Scientist: What surface does this minibinder cover on its target, the DUF1934 domain-containing protein from Lactobacillaceae?

Colleague: It lies across a face of beta strands and the adjoining loops, where leucine, methionine and tyrosine side chains mix with polar and charged ones. The structures, and every gain, loss or lack of change, are computed estimates rather than measurements.

Scientist: The target sequence is: MSTGTDILITLQTFTKQDGEISKYDRKFEGQLFQMGNSIYLRYTEDDDKQEKAVVTFKINNNGGIQLTRKSKEMRMQLFFENNKRVSATYRTPYGEIPIETVTPLLSVNISDFPLVGTVNIDYFLYSGGNLLGEYKIRLQFSV

The starting binder, with 67 residues and three helices, is: MLSKEERELGLKFLKVLAQYVHRSDKEIREELAKILEKLRKLRKAAGKDDFDMRKIFKEFMRRLLEQ

Modelled complex:
């Protein structure tokens, strides 16, 4: 049983696909906890009762980040390593699709007193050699 | 071999799925289902076998990603 610290998360994302830009700006109540050499940020997106999605940012000691978003019928698992092409998968009700990330910017800054932090990720997604888009994640958290 | 229309629908499917990071689960699932239904209709109009959506998805994605 892990013990978490309650945090407030501000999440901003930007998506650019085919010249179209989309922005997402949300706040969540979540938890920060540490297991082994990794820090986890976790929160739930709850648009309605039956479509809850649990989001986890796993921040590894080596600086890599794993992003998981899981709901009943969908699962996304992305891996971010600075300037590396990393394979991942999306699970849909119809099957799994191989995905690759390329991450030109990966920045994490966490301080202990007070407990606050930022997670900044700029990445591209590819599948089968097809560029799917350009994405940015800007996450801040505080107690 | 995928037609131009089939390839465009497949790429649209992938790009919608890539938006999952910031869109609601329900919205994404509904849009993906609409794209697959369009693909099914194109295949049926071309005289191809009418498989269930999972089989259509598997064969279609296999061919799309090979190219």
């Amino acid at each position: 049983m892990s013990t978490g610290t309650d945090i407030l998360i501000t999440l901003q994302t930007f998506t650019k696909q085919d010249g179209e830009i989309s922005k997402y700006d949300r706040k969540f109540e979540g938890q920060l906890f540490q297991m082994g050499n990794s820090i986890y940020l976790r929160y739930t997106e709850d648009d309605d009762k039956q479509e809850k999605a649990v989001v986890t940012f796993k921040i590894n000691n080596n600086g890599g980040i794993q992003l998981t978003r899981k709901s009943k019928e969908m699962r996304m698992q992305l891996f971010f390593e600075n300037n590396k092409r990393v394979s991942a998968t999306y699970r849909t009700p119809y099957g799994e699709i191989p995905i690759e990330t390329v991450t030109p910017l990966l920045s994490v800054n966490i301080s202990d007193f007070p407990l606050v932090g930022t997670v900044n990720i700029d990445y591209f997604l590819y599948s089968g050699g097809n560029l799917l888009g350009e994405y940015k994640i800007r996450l801040q958290f505080s107690v | 071999m995928l037609s131009k229309e089939e390839r465009e629908l497949g790429l649209k499917f992938l790009k919608v799925l890539a938006q999952y990071v910031h869109r609601s689960d329900k919205e994404i699932r509904e849009e993906l289902a609409k794209i697959l239904e369009k693909l099914r209709k194109l295949r049926k109009a071309a005289g191809k076998d009418d498989f269930d959506m999972r089989k259509i998805f598997k064969e279609f994605m296999r061919r799309l990603l090979e190219q």

The first step changes binder lysine 15 to leucine, in helix 1. What happens?

Colleague: Lys15 forms a salt bridge with target Asp18, touches Leu132 and hydrogen-bonds through its backbone to Gln17. Predicted affinity rises with the substitution, so this becomes the current lead. Leu15 keeps the backbone bond and rests against Gln17 and Leu132. The salt bridge is gone, which suggests that it does not repay the cost of holding a charge beside nonpolar Leu132.

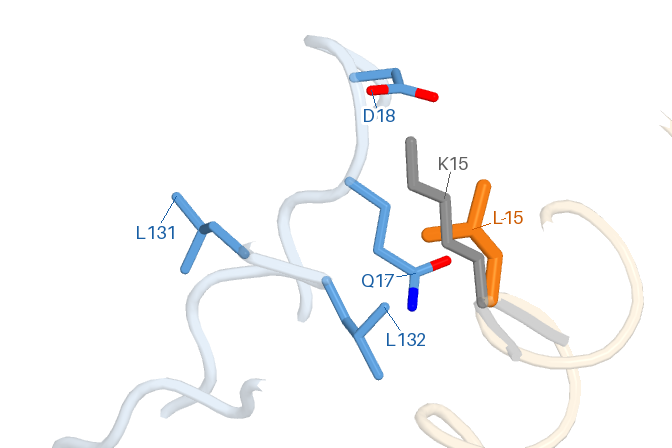
Binder lysine 15 (gray) to leucine (orange), with target Gln17, Asp18, Leu131 and Leu132 in blue. These views use one predicted model apiece and draw its polar contacts as dashes; the discussion ignores those that don't recur across predictions.

Scientist: What about leucine 15 to threonine, together with arginine 54 to lysine in helix 3?

Colleague: Leu15 has the contacts just described, while Arg54 lies against target Tyr94 and hydrogen-bonds to the Pro93 backbone. The pair scores below the current lead and is dropped. Thr15 retains only the backbone bond, and Lys54 just grazes the target loop. Both sites lose contact, so this step cannot assign the cost to either.

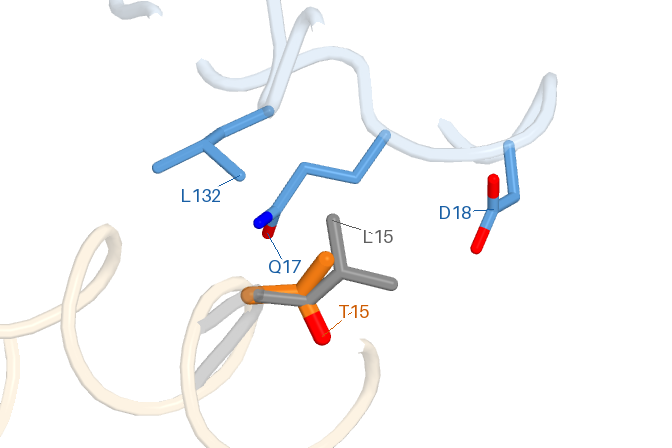
Binder leucine 15 to threonine, with target Gln17, Asp18 and Leu132.

Scientist: And glycine 10 to leucine with leucine 11 to phenylalanine, both in helix 1?

Colleague: Neither old residue has a lasting contact with the target in the current lead. The combination is predicted to be beneficial, and both substitutions are kept. The new residues make no lasting contact either, so direct interactions don't explain the gain, although binder Leu17 and Tyr20 pick up contacts with target Tyr90. Replacing a flexible glycine may steady the helix, but the two effects are not separated.

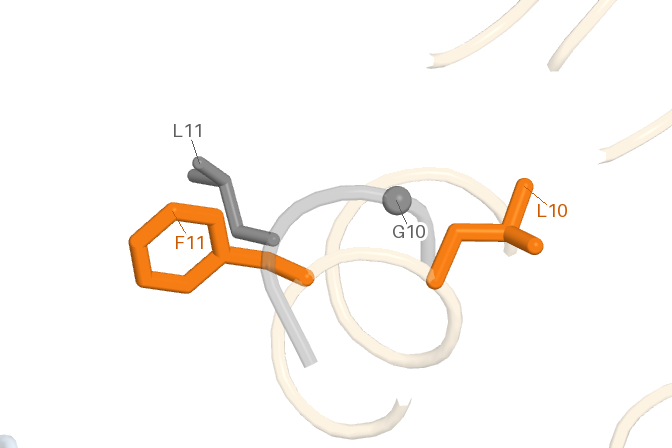
Binder glycine 10 to leucine and leucine 11 to phenylalanine, with no target residue near enough to draw.

Scientist: How does serine 24 to glutamate fare alongside phenylalanine 57 to isoleucine?

Colleague: Ser24, in the loop after helix 1, hydrogen-bonds to target Asp47, and Phe57 in helix 3 covers target Tyr94 and Ile97. Predicted affinity falls sharply, so neither is retained. Glu24 gains contacts, including a salt bridge with target Arg69, but Ile57 and binder Leu14 both lose Ile97. Poorer nonpolar coverage may outweigh the polar gains, though either substitution could be responsible.

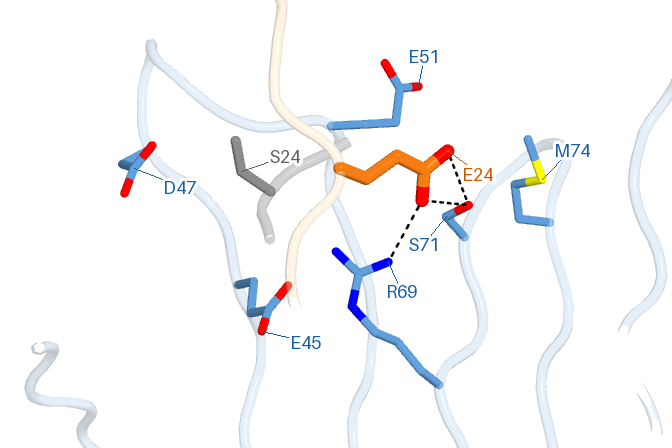
Binder serine 24 to glutamate, with target Asp47, Glu51, Arg69, Ser71 and Met74.

Scientist: Take leucine 17 to serine in helix 1, plus lysine 26 to arginine in helix 2.

Colleague: Leu17 sits against target Tyr90 and Ile97, while Lys26 pairs with target Asp48. This step is computed to be strongly unfavorable, and the current lead stands. Ser17 keeps Tyr90 but loses Ile97, and Arg26 shifts the salt bridge to Asp47. A small polar residue on a hydrophobic patch seems the likelier problem, although it is not tested alone.

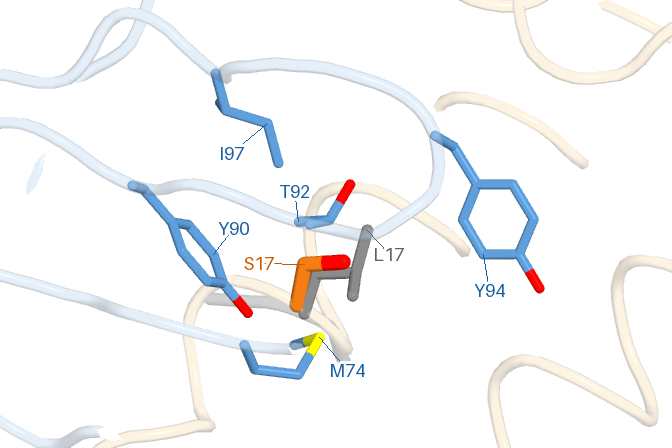
Binder leucine 17 to serine, with target Tyr90, Thr92, Tyr94 and Ile97.

Scientist: What does leucine 65 to tyrosine do, near the end of helix 3?

Colleague: Leu65 touches target Pro98. The substitution is predicted to be neutral, so leucine stays. Tyr65 keeps that contact, reaches Ser127 and Gly128, and hydrogen-bonds to the backbones of Pro98 and Gly128. Those bonds may merely replace ones made with water.

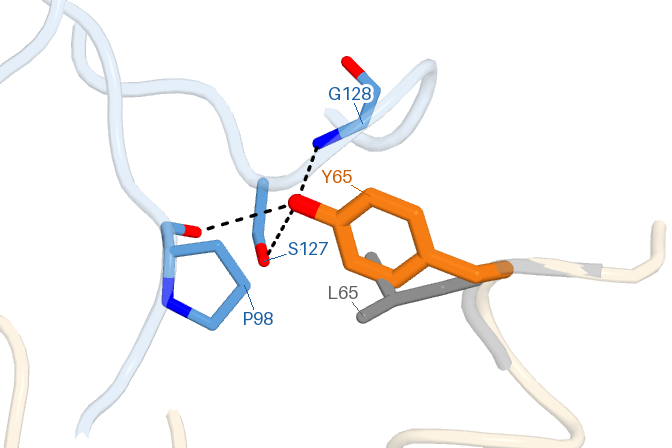
Binder leucine 65 to tyrosine, with target Pro98, Ser127 and Gly128.

Scientist: And valine 21 to methionine, in the loop after helix 1?

Colleague: Val21 meets Leu67 and Met76 on the target's strands. Predicted affinity is higher with methionine, which joins the current lead. Met21 keeps both partners and extends to Thr68, Arg69 and Leu78. Its longer, flexible side chain probably fills this largely nonpolar site more completely.

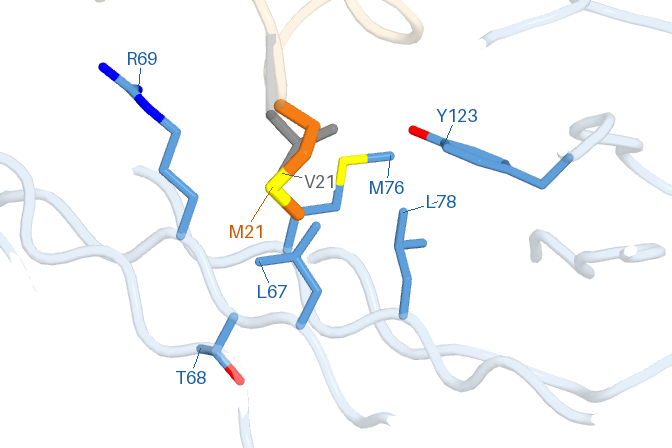
Binder valine 21 to methionine, with target Leu67, Thr68, Arg69, Met76 and Leu78.

Scientist: Next door, at the end of helix 1, what about tyrosine 20 to glycine?

Colleague: Tyr20 hydrogen-bonds to target Arg69 and Ser71 and lies against Met74, Met76 and Tyr90. Predicted affinity is about unchanged, and tyrosine is retained. Gly20 hardly reaches the target, so the contacts don't explain this result. A residue can look heavily engaged while contributing little overall.

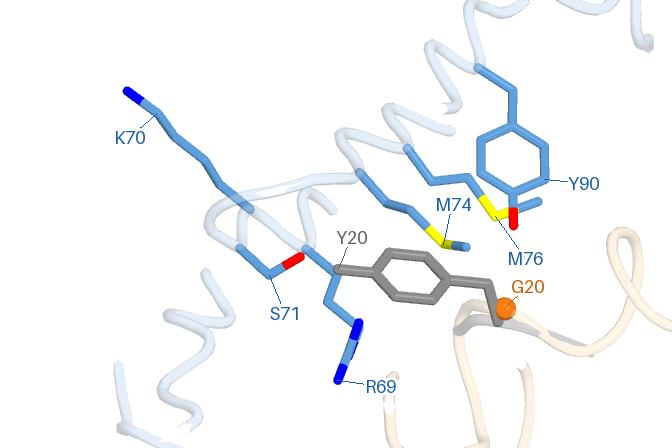
Binder tyrosine 20 to glycine, with target Arg69, Ser71, Met74, Met76 and Tyr90.

Scientist: Back in helix 3, how does leucine 65 to asparagine compare?

Colleague: Leu65 still rests on target Pro98. The variant scores level with the current lead and is not adopted. Asn65 exchanges that contact for hydrogen bonds to target Ser127 and the Gly128 backbone, apparently an even trade.

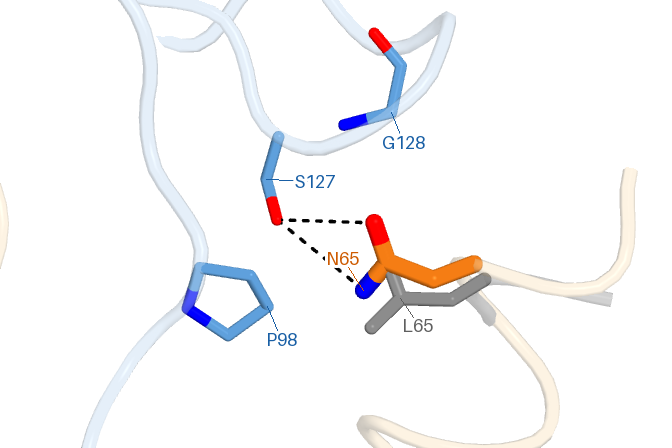
Binder leucine 65 to asparagine, with target Pro98, Ser127 and Gly128.

Scientist: What follows from alanine 18 to leucine, in helix 1?

Colleague: Ala18 touches target Leu132, and its backbone hydrogen-bonds to Tyr135. The computed effect is neutral, so alanine remains. Leu18 adds target Tyr90 and Leu125 but lacks the Tyr135 bond. There seems to be room for more bulk here, without a clear reward.

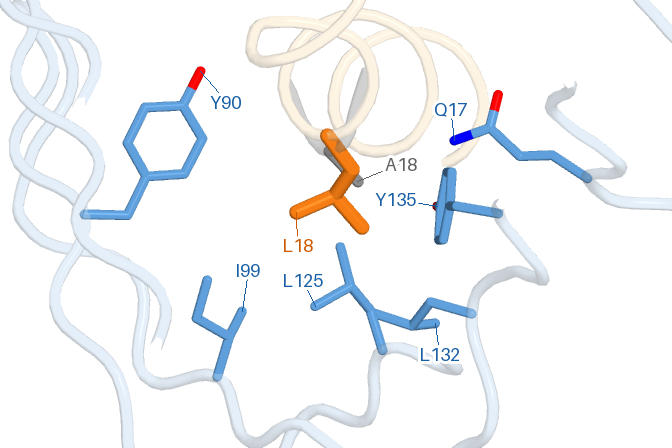
Binder alanine 18 to leucine, with target Tyr90, Leu125, Leu132 and Tyr135.

Scientist: In the same helix, what about phenylalanine 13 to tyrosine?

Colleague: Phe13 leans on target Tyr94. The substitution is predicted to be strongly deleterious and is discarded. Tyr13 only brushes Tyr94, and binder Leu17 loses both that residue and its backbone bond to target Tyr90. The added hydroxyl may fit poorly in nonpolar surroundings and displace nearby side chains.

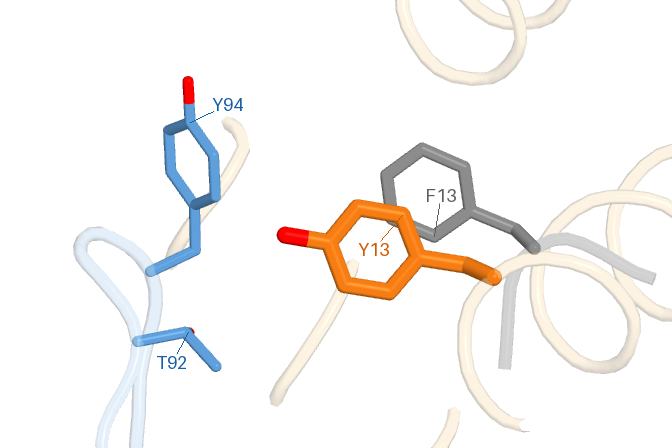
Binder phenylalanine 13 to tyrosine, with target Thr92 and Tyr94.

Scientist: Consider leucine 36 to serine in helix 2, with arginine 54 to phenylalanine.

Colleague: Leu36 has only marginal contact with target Tyr94, whereas Arg54 lies against it and bonds to the Pro93 backbone. Together they leave predicted affinity about the same, and neither is carried forward. Ser36 has no lasting target contact, and Phe54 still meets Tyr94. The Pro93 bond therefore looks dispensable, at least with an aromatic replacement.

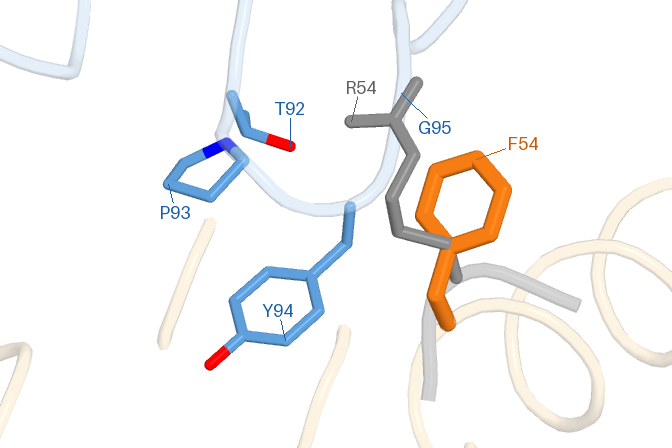
Binder arginine 54 to phenylalanine, with target Thr92, Pro93, Tyr94 and Gly95.

Scientist: What about leucine 15 to lysine, combined with arginine 29 to proline in helix 2?

Colleague: Leu15 contacts target Gln17 and Leu132, and Arg29 forms a salt bridge with target Glu51. This variant scores far below the current lead and is set aside. Lys15 regains Asp18 but gives up leucine's packing, while Pro29 loses Glu51. Lysine already compares poorly in the first step, and proline may add to that by distorting the helix, but their shares are unknown.

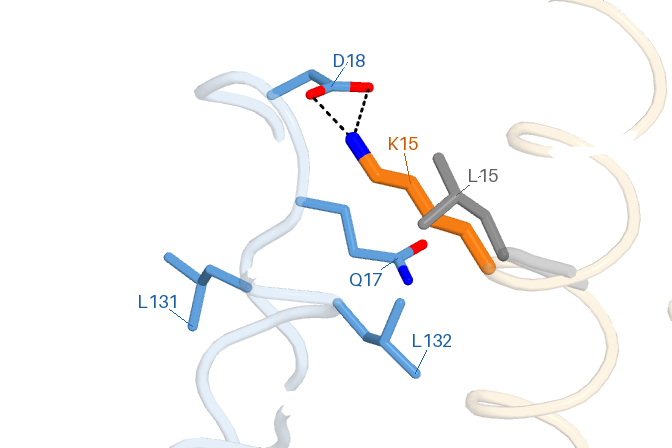
Binder leucine 15 to lysine, with target Gln17, Asp18, Leu131 and Leu132.

Scientist: How does helix 1 take leucine 14 to tyrosine?

Colleague: Leu14 spans target Ile97 and Leu132. Predicted affinity is much lower, so leucine stays. Tyr14 keeps Leu132 and hydrogen-bonds to Ser127, but loses Ile97, and binder residues 17, 18 and 22 each lose contact too. The larger ring probably disturbs how the helix sits.

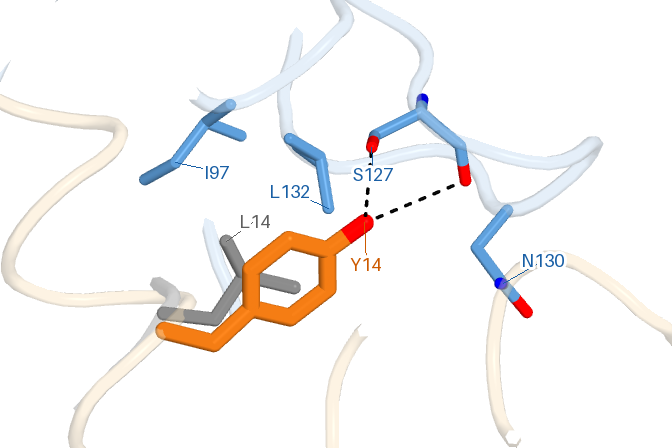
Binder leucine 14 to tyrosine, with target Ile97, Ser127, Asn130 and Leu132.

Scientist: And in the loop, methionine 21 to histidine?

Colleague: Met21 occupies the site lined by target Leu67, Thr68, Arg69, Met76 and Leu78. The substitution is computed to be highly unfavorable, and methionine is kept. His21 reaches most of those residues, plus Tyr90, and bonds to the Met76 backbone, while binder Leu17 loses Tyr90 and Tyr94. A rigid polar ring likely suits this site less well than a pliable nonpolar chain.

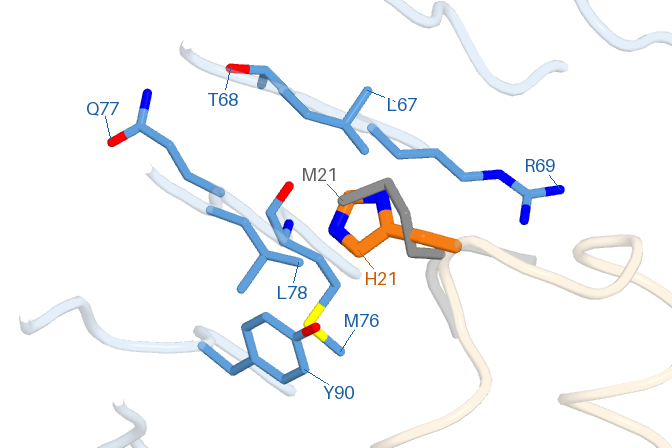
Binder methionine 21 to histidine, with target Leu67, Arg69, Met76, Leu78 and Tyr90.

Scientist: What does leucine 15 to threonine do by itself?

Colleague: Leu15 again starts against target Gln17 and Leu132. The change is predicted to be neutral, leaving the current lead in place. Thr15 scarcely meets either residue, so the first step's gain may owe more to removing lysine than to leucine's packing. It also points toward Lys54 as the liability in the second step, though the surrounding design has since changed.

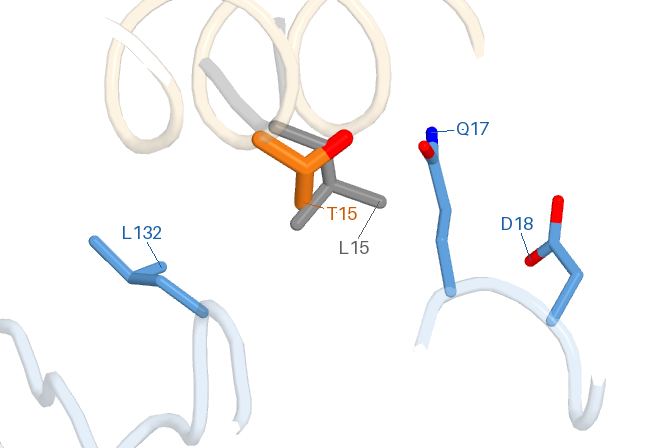
Binder leucine 15 to threonine, beside target Gln17, Asp18 and Leu132.

Scientist: And leucine 65 to threonine?

Colleague: Leu65 has target Pro98 as its partner. Predicted affinity holds about steady, and the substitution is not kept. Thr65 touches target Gly128 instead. With tyrosine and asparagine also neutral, this helix end appears tolerant of varied chemistry.

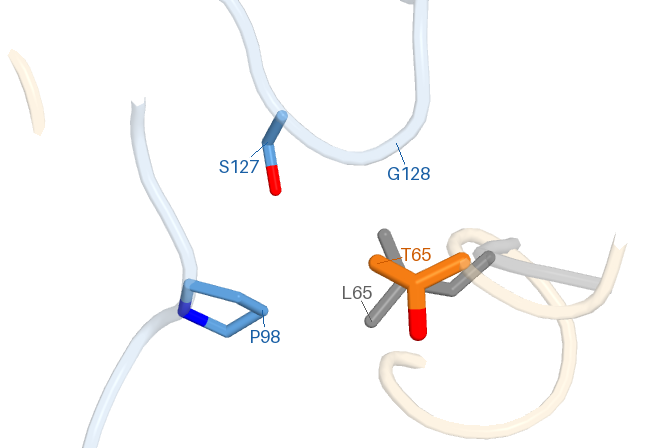
Binder leucine 65 to threonine, with target Pro98, Ser127 and Gly128.

Scientist: What about histidine 22 to tyrosine, in the loop after helix 1?

Colleague: His22 lies against target Thr13, Thr15, Tyr135 and Ile137 and hydrogen-bonds to Tyr123. Predicted affinity falls, so histidine remains. Tyr22 gains target Tyr24 but loses Ile137 and the Tyr123 bond. The smaller ring plausibly matches the shape and bonding geometry of this partly polar site better.

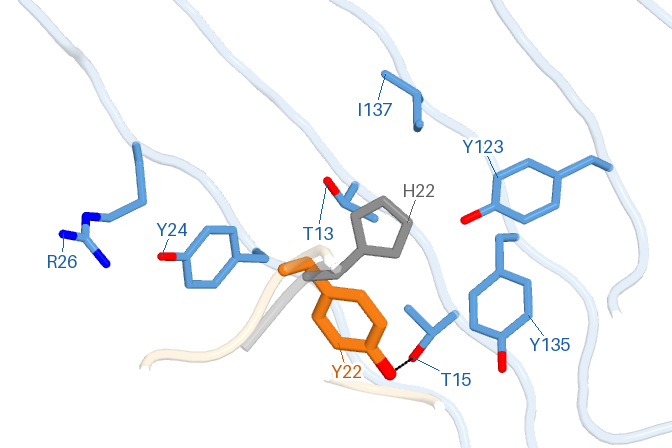
Binder histidine 22 to tyrosine, with target Thr13, Thr15, Tyr24, Tyr123, Tyr135 and Ile137.

Scientist: Which design comes out best overall?

Colleague: The one carrying glycine 10 to leucine, leucine 11 to phenylalanine, lysine 15 to leucine and valine 21 to methionine. It scores far above the start, and its interface is predicted with confidence.

Its sequence is: MLSKEERELLFKFLLVLAQYMHRSDKEIREELAKILEKLRKLRKAAGKDDFDMRKIFKEFMRRLLEQ

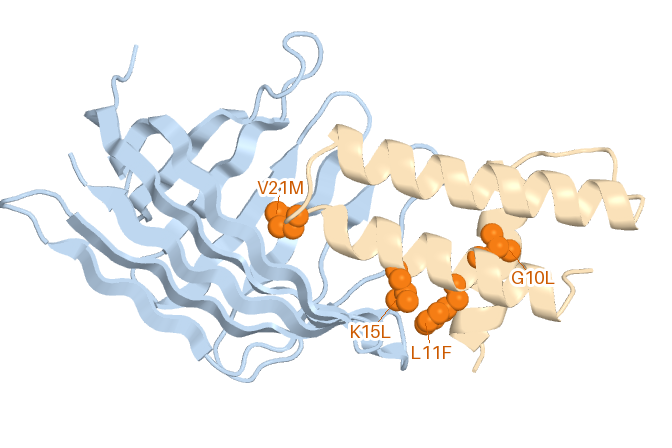
The whole final complex, with the target pale blue, the binder pale orange and the side chains that differ from the start as orange spheres.

Scientist: So what does this target want from a binder?

Colleague: The predictions favor well-fitted nonpolar side chains: binder Phe13 against target Tyr94, binder Leu14 across target Ile97 and Leu132, and binder Met21 among target Leu67, Met76 and Leu78. They prefer histidine to tyrosine at binder position 22, and an uncharged residue to lysine at 15. Binder Leu17 and Phe57 also look worth keeping, as do Leu10 and Phe11, though that evidence comes from paired substitutions. Positions 18, 20 and 65 tolerate the replacements tried.

The predictions argue against tyrosine at binder position 13 or 14, histidine at 21 and, less certainly, proline within helix 2. Above all, they disfavor giving up nonpolar contact around target Tyr90, Tyr94 and Ile97 in exchange for new polar bonds.